The target was an endonuclease from the Rhizobium/Agrobacterium group: MTGFVYMMSDKPRGVIYTGVTSDLHGRIWEHRNEIHKGFTQKYRAKNLVWFENHPNIVLAIQREKSLKRYMREWKIKLIEELNPTWIDLYERIDEIENVYRPHPNTREWNDYN

The starting design was a 67-residue minibinder: DPLTDKQVLKILKSLKELDPDDHDSVEAYASILIKDNKADVIKDYVKKSGFDPKLAKIALDFTEANQ

The two are predicted to dock like this:
Amino acid sequence: MTGFVYMMSDKPRGVIYTGVTSDLHGRIWEHRNEIHKGFTQKYRAKNLVWFENHPNIVLAIQREKSLKRYMREWKIKLIEELNPTWIDLYERIDEIENVYRPHPNTREWNDYN
Amino acid sequence: DPLTDKQVLKILKSLKELDPDDHDSVEAYASILIKDNKADVIKDYVKKSGFDPKLAKIALDFTEANQ
């Protein structure tokens, strides 16, 4: 089961929600349509501003836990490296590939390789 | 590819560590677990773990999915 880590926002440098899913299209559709109560519904964080491909959902979950501990500025840096203008990526999910590559010679790197 | 029992247990551990007020994450993890039909592994973990509101949600969602 493939995994995705993603970030939602309401505007450039706005609120940032970090999440994980096995179905990026379906999960972002739910956020965009405010199907569930939660952070993204409360703050109207309907734009997919960043996502990252992982070989399986367990590795994506490990990455999402790490990113939730990041300082806001580090999250902004990740977003802007992929998406400098914070456009909504929802319509471009199939056109973008952002594969996570851990640092070589770490335990995390071995899990990916 | 379906999840292995070991992967299901890792996801359940991660879910138990979530803030119960992070409803988006709880919903996401529950959705992942329900798709893969590992009910016996999940039920055993829930039984052994004691009370946890996030695990209670999964048990309820399994009841709804199997109706």
């Amino acid at each position: 089961m493939t995994g995705f880590v993603y970030m939602m926002s309401d505007k450039p440098r706005g609120v940032i929600y970090t999440g994980v899913t096995s179905d990026l299209h379906g999960r972002i559709w739910e956020h965009r349509n405010e199907i569930h109560k939660g952070f993204t519904q409360k703050y109207r964080a309907k734009n997919l501003v960043w996502f990252e491909n992982h070989p399986n959902i367990v590795l994506a979950i490990q990455r999402e836990k790490s990113l939730k501990r990041y300082m806001r500025e580090w999250k902004i840096k990740l977003i802007e490296e992929l998406n400098p203008t914070w456009i909504d990526l929802y319509e471009r999910i199939d056109e973008i590939e952002n594969v996570y590559r851990p640092h070589p010679n770490t335990r995390e790197w071995n899990d990916y390789n | 590819d379906p999840l292995t029992d070991k992967q299901v247990l890792k996801i359940l551990k991660s879910l138990k560590e979530l803030d119960p007020d992070d409803h988006d994450s709880v919903e996401a993890y529950a959705s992942i677990l329900i798709k893969d039909n590992k009910a016996d592994v999940i039920k055993d973990y829930v039984k052994k773990s004691g009370f946890d509101p996030k695990l209670a949600k999964i048990a309820l969602d399994f009841t709804e999915a199997n109706q």

The site combined a helical stretch of the target, carrying hydrophobic I57, V58 and I61 and charged E64, K65 and K68, with strand residues Y17 and V20 and nearby R27 and H31. The binder met it mainly with its first two helices. All structures and outcomes here are a model's predictions, plausible but untested by experiment. Each round made substitutions in the best design so far, called the reference.

Round 1 tried Y29→D in helix 2, where the tyrosine lay against target V20 and I61 and hydrogen-bonded to E64. According to the model, this decreased binding. Aspartate only grazed the two hydrophobic residues and lost the hydrogen bond, so it was probably too short and polar to stand in for the ring.

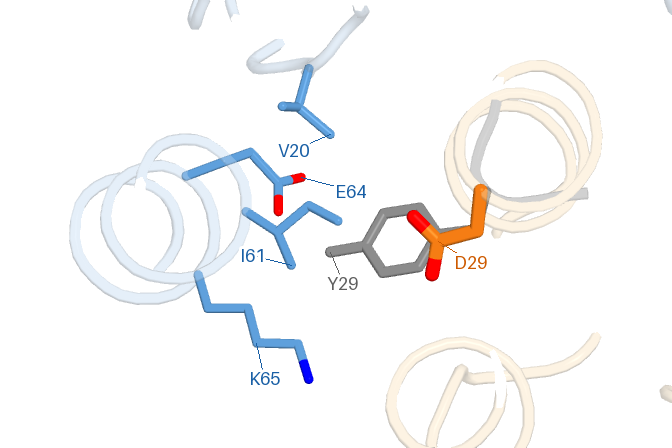
Y29→D, with the old side chain in gray, the new one in orange, and target V20, I61, E64 and K65 in blue. Each close-up shows one of several predicted models, with close polar atoms joined by dashes; some don't hold up in repeat predictions, and the text doesn't count them.

Round 2 made S25→E, replacing a helix 2 serine that hydrogen-bonded to target K68. With this substitution, the binder was predicted to bind much more tightly, and it became the reference. Glutamate took over the salt bridge to K68 from binder D22 and hydrogen-bonded to target Y17. Its reach and charge apparently outweighed any repulsion from nearby target E64.

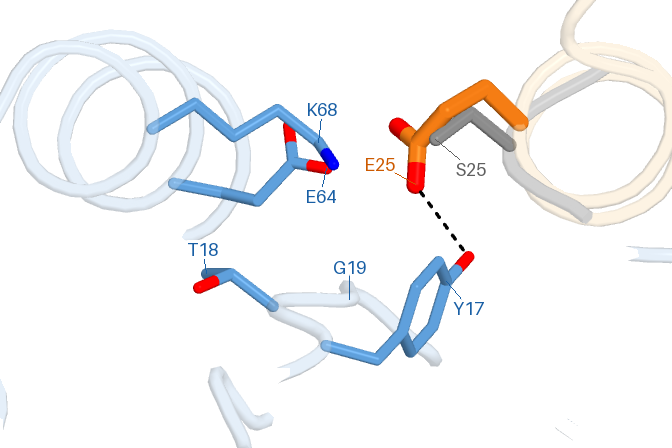
S25→E beside target Y17, E64 and K68.

Round 3 tested K10→Y in helix 1, where the lysine rested on target V58. There was reason to expect stronger binding, and the substitution was kept. Tyrosine contacted target V58, I61, Q62 and Y112 and hydrogen-bonded to K65, which lost its salt bridge with binder E17. The broad ring likely covered this partly hydrophobic surface better than a flexible chain could.

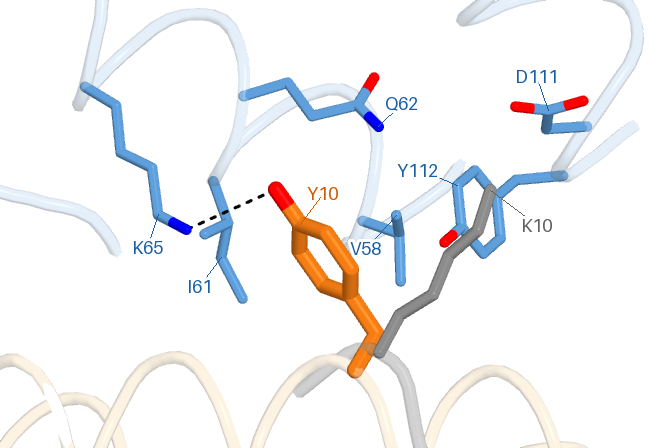
K10→Y among target V58, I61, Q62, K65 and Y112.

Round 4 introduced I32→S in helix 2, at an isoleucine that touched target I57. With serine in place, predicted engagement was far worse than for the reference. The model could not place the binder reliably, leaving no new contacts to read, but losing a hydrophobic anchor is a plausible cause.

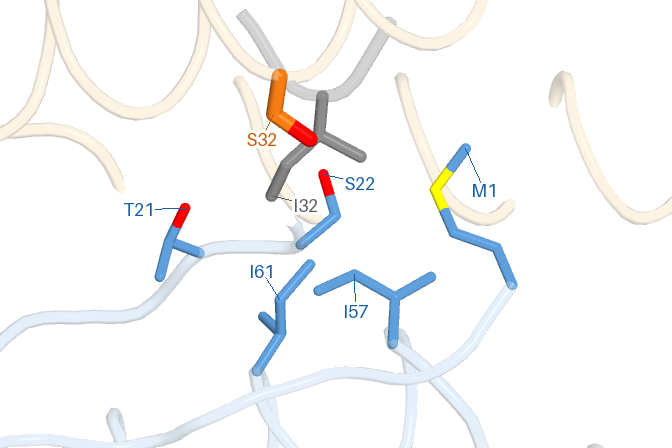
I32→S laid onto the earlier design's pose, near target M1, I57 and I61.

Round 5 combined S14→P + I32→M. The helix 1 serine had hydrogen-bonded to target K65, while the isoleucine met target I57. Predicted binding went down sharply, again without a trustworthy pose. Proline may have disrupted the helix and methionine may have fitted poorly, but their effects could not be separated.

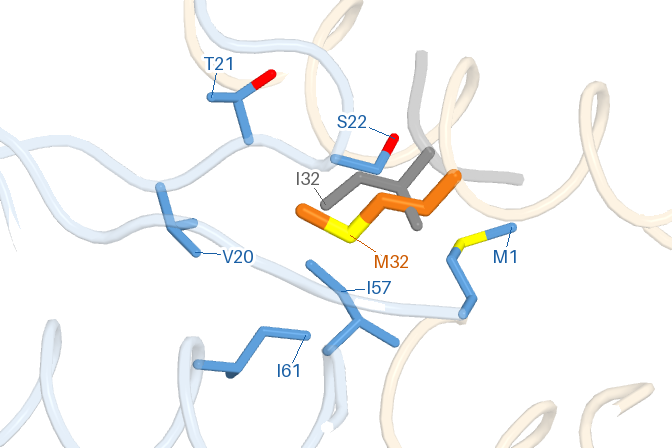
I32→M near target V20, I57 and I61.

Round 6 paired E17→A + D24→L. The helix 1 glutamate by now only brushed target K65. The helix 2 aspartate contacted target Y17 and G38, formed a salt bridge with R27 and hydrogen-bonded to the backbone of F39 and T40. Computed binding improved, and both substitutions entered the reference.

Alanine made no lasting contact, while leucine settled against target Y17 and H31 and kept a backbone hydrogen bond to R27. Binder K35 also gained contacts with target M1 and S22. A nonpolar side chain may suit the rings of Y17 and H31, though neither substitution was tested alone.

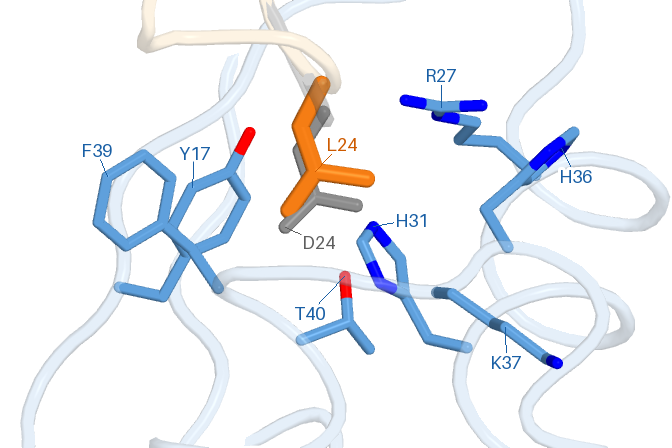
D24→L with target Y17, R27, H31, F39 and T40.

Round 7 tried Y10→R, replacing the ring that spanned target V58, I61, Q62 and Y112. The model indicated decreased binding. Arginine still touched V58 and hydrogen-bonded to Y112, but gave up I61, Q62 and the bond to K65, while binder K6 slipped off Y112. Poorer coverage of the patch was the likely cost.

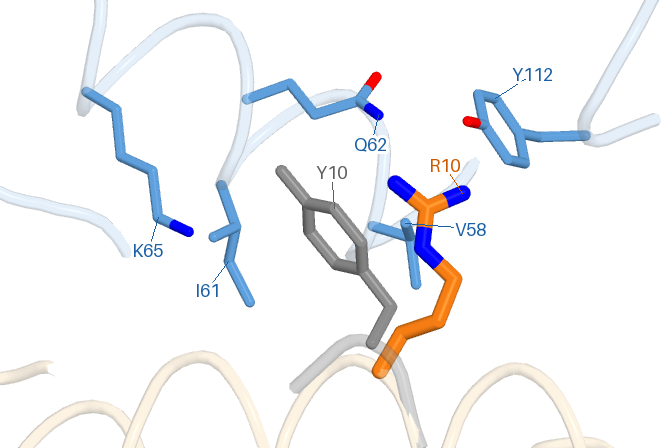
Y10→R with target V58, I61, K65 and Y112.

Round 8 made S14→F at the serine bonded to target K65. This variant was expected to bind more loosely. Phenylalanine leaned on target I61 and K65 but could not make the hydrogen bond, and binder Y10 lost its own contacts with both residues. The new ring seems to have crowded a useful neighbor.

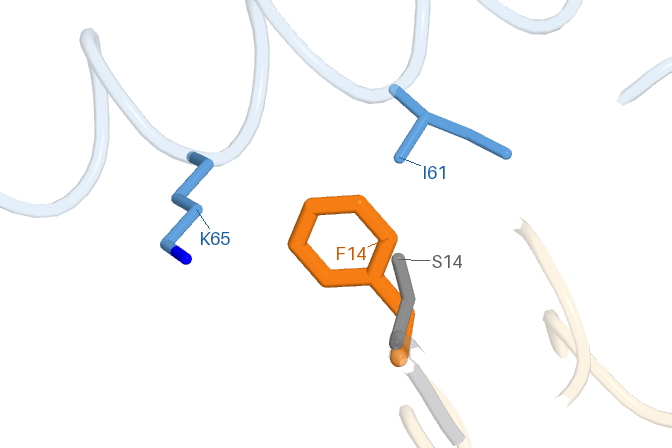
S14→F beside target I61 and K65.

Round 9 tested L24→Y, where leucine sat against target Y17 and H31. The model gave reason to expect weaker binding. Tyrosine kept those partners and reached along the target from H36 to T40, adding hydrogen bonds at both ends. These contacts do not explain the decline, a reminder that touching more residues need not help.

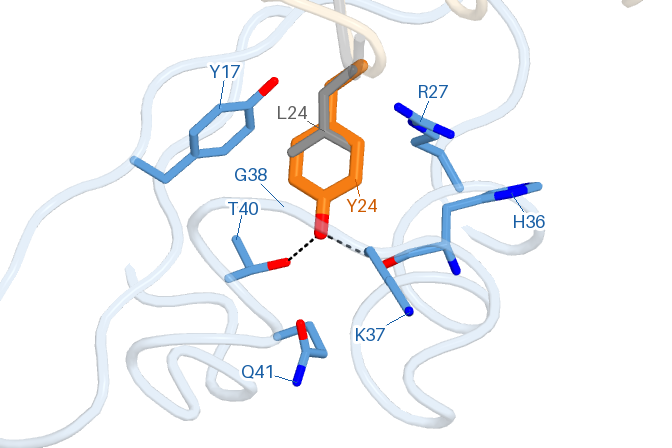
L24→Y with target Y17, R27, H36 and T40.

Round 10 put D1→W + L3→W in the binder's opening loop. Both original residues met target M1, the aspartate through a backbone hydrogen bond and the leucine through packing. With the pair in place, modelled engagement was far worse. Neither tryptophan held a steady contact, and binder K35 shifted from target M1 and S22 to D23. One or both rings may have been too bulky for this edge of the site.

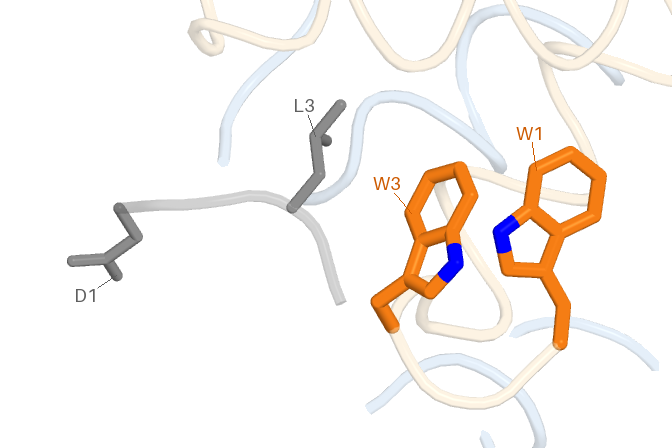
D1→W + L3→W, with the old binder laid onto the new pose and no target residue close enough to draw.

Round 11 tried I32→Y at the contact with target I57. Predicted binding dropped steeply. Tyrosine retained I57, added target M1, T21, S22 and I61, and hydrogen-bonded to the backbone of V20. However, binder L3, I11 and L24 lost their respective contacts with target M1, I61 and Y17, suggesting that the ring wedged itself in at their expense.

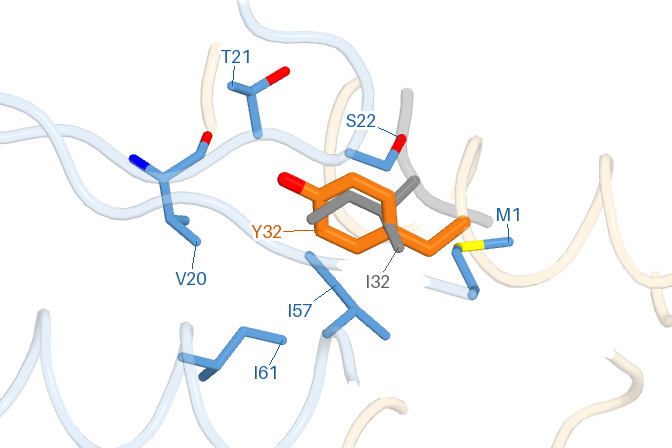
I32→Y among target M1, V20, T21, S22, I57 and I61.

Round 12 combined I11→Y + Y29→I. Both old residues touched target I61, from helices 1 and 2 respectively, and the tyrosine also engaged V20 and E64. Computed binding was severely impaired, and no dependable pose emerged. Exchanging the side chains may have spoiled their fit around I61, though neither can be blamed alone.

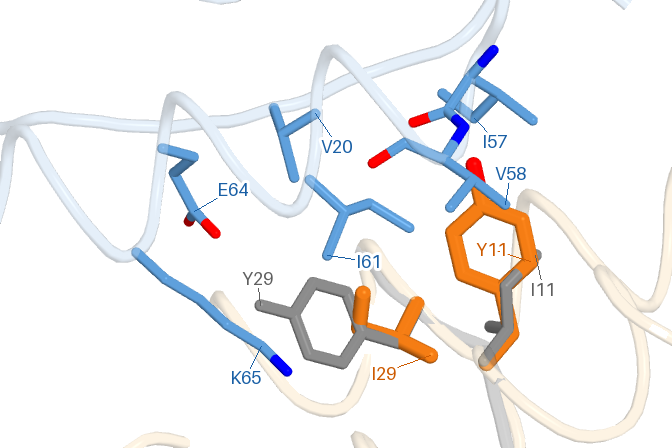
I11→Y + Y29→I laid onto the earlier design's pose, near target V20, V58, I61 and E64.

Round 13 made Y10→R + L24→N, changing the tyrosine on the target's V58 patch and the leucine against its Y17 and H31. According to the model, binding decreased greatly. Arginine touched only target Y112, and asparagine traded H31 for G38 and the backbone of F39. The loss exceeded that of Y10→R alone, hinting that a polar residue at position 24 added a cost.

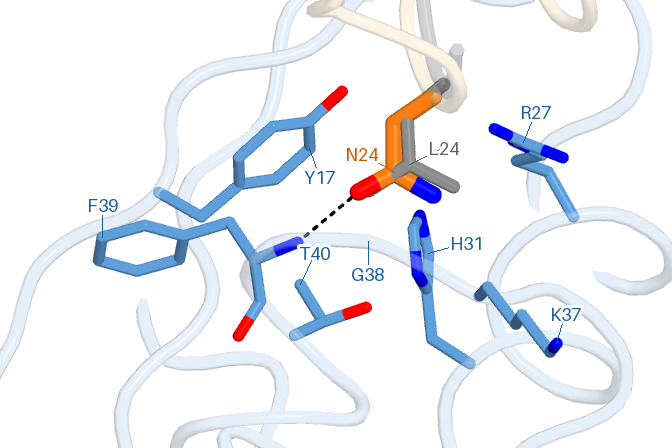
L24→N with target Y17, H31, G38 and F39.

Round 14 tested L24→F, again at the leucine beside target Y17 and H31. The resulting binder was predicted to hold the target more loosely. Phenylalanine added packing with target R27 and T40, but neighboring binder E25 no longer lay against target K68. Together with the tyrosine result, this suggested that leucine's size suited the position better than an aromatic ring's.

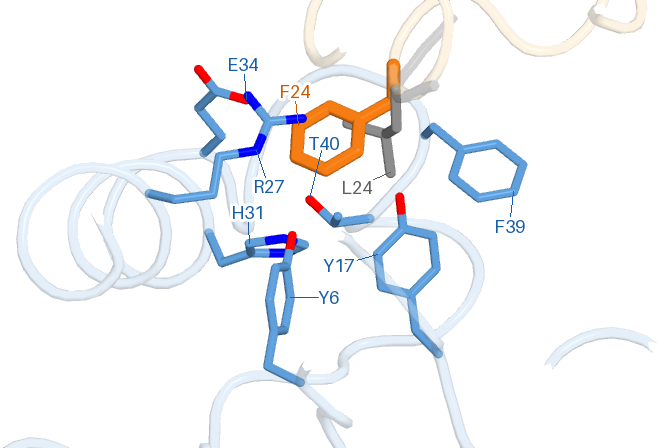
L24→F with target Y17, R27, H31 and T40.

Round 15 tried Y10→K, returning the starting residue to the spot where tyrosine spanned target V58, I61, Q62 and Y112. Binding was expected to be weaker. Lysine reached only V58, and binder K6 again lost target Y112, supporting the idea that this patch favors a broad ring.

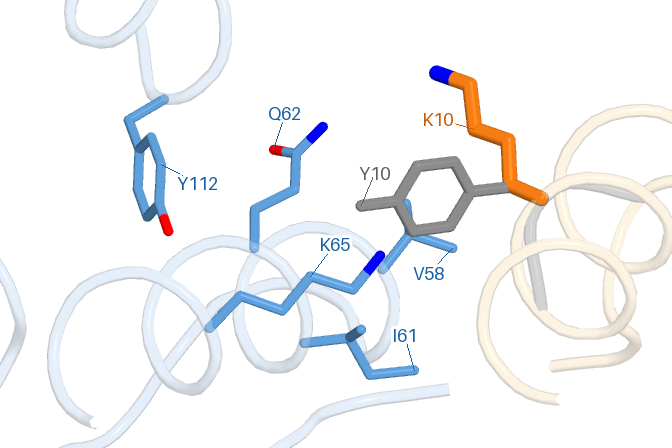
Y10→K with target V58, I61, Q62 and Y112.

Round 16 paired A28→E + I32→Y in helix 2, where alanine skimmed target V20 and R27 and isoleucine met I57. With both in place, predicted engagement was worse than for the reference. Tyrosine displaced the same contacts as in round 11, while glutamate formed a salt bridge with target R27 and a hydrogen bond to T21. The loss was smaller than for I32→Y alone, so glutamate probably compensated in part.

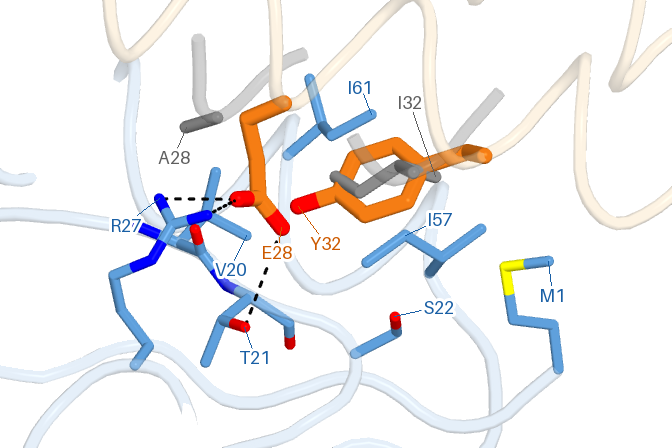
A28→E + I32→Y with target V20, T21, R27 and I57.

The best design was the reference from round 6, which carried S25→E + K10→Y + E17→A + D24→L and was predicted to bind far better than the start: DPLTDKQVLYILKSLKALDPDDHLEVEAYASILIKDNKADVIKDYVKKSGFDPKLAKIALDFTEANQ

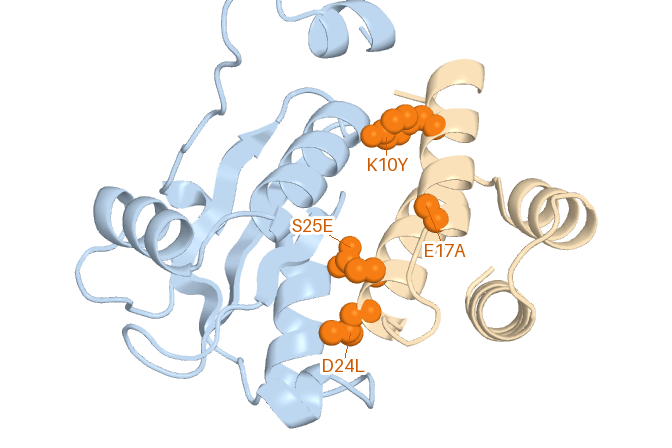
The final complex, with the target in pale blue, the binder in pale orange and side chains that differ from the start as orange spheres.

Against this target, the predictions favor a hydrophobic center with well-placed polar partners. On binder helix 1, that means tyrosine at 10 to cover the target's V58 and I61 patch, supported by I11 and a small hydrogen-bonding serine at 14. On helix 2, it means leucine at 24 against target Y17 and H31, glutamate at 25 for target K68, tyrosine at 29 for target V20, I61 and E64, and isoleucine at 32 against target I57.

The predictions disfavor long positive side chains at binder position 10 and small polar ones at 29 or 32. They also argue against aromatic bulk at 14, 24 or 32 and paired tryptophans in the opening loop. Larger side chains often gained contacts of their own while costing their neighbors theirs.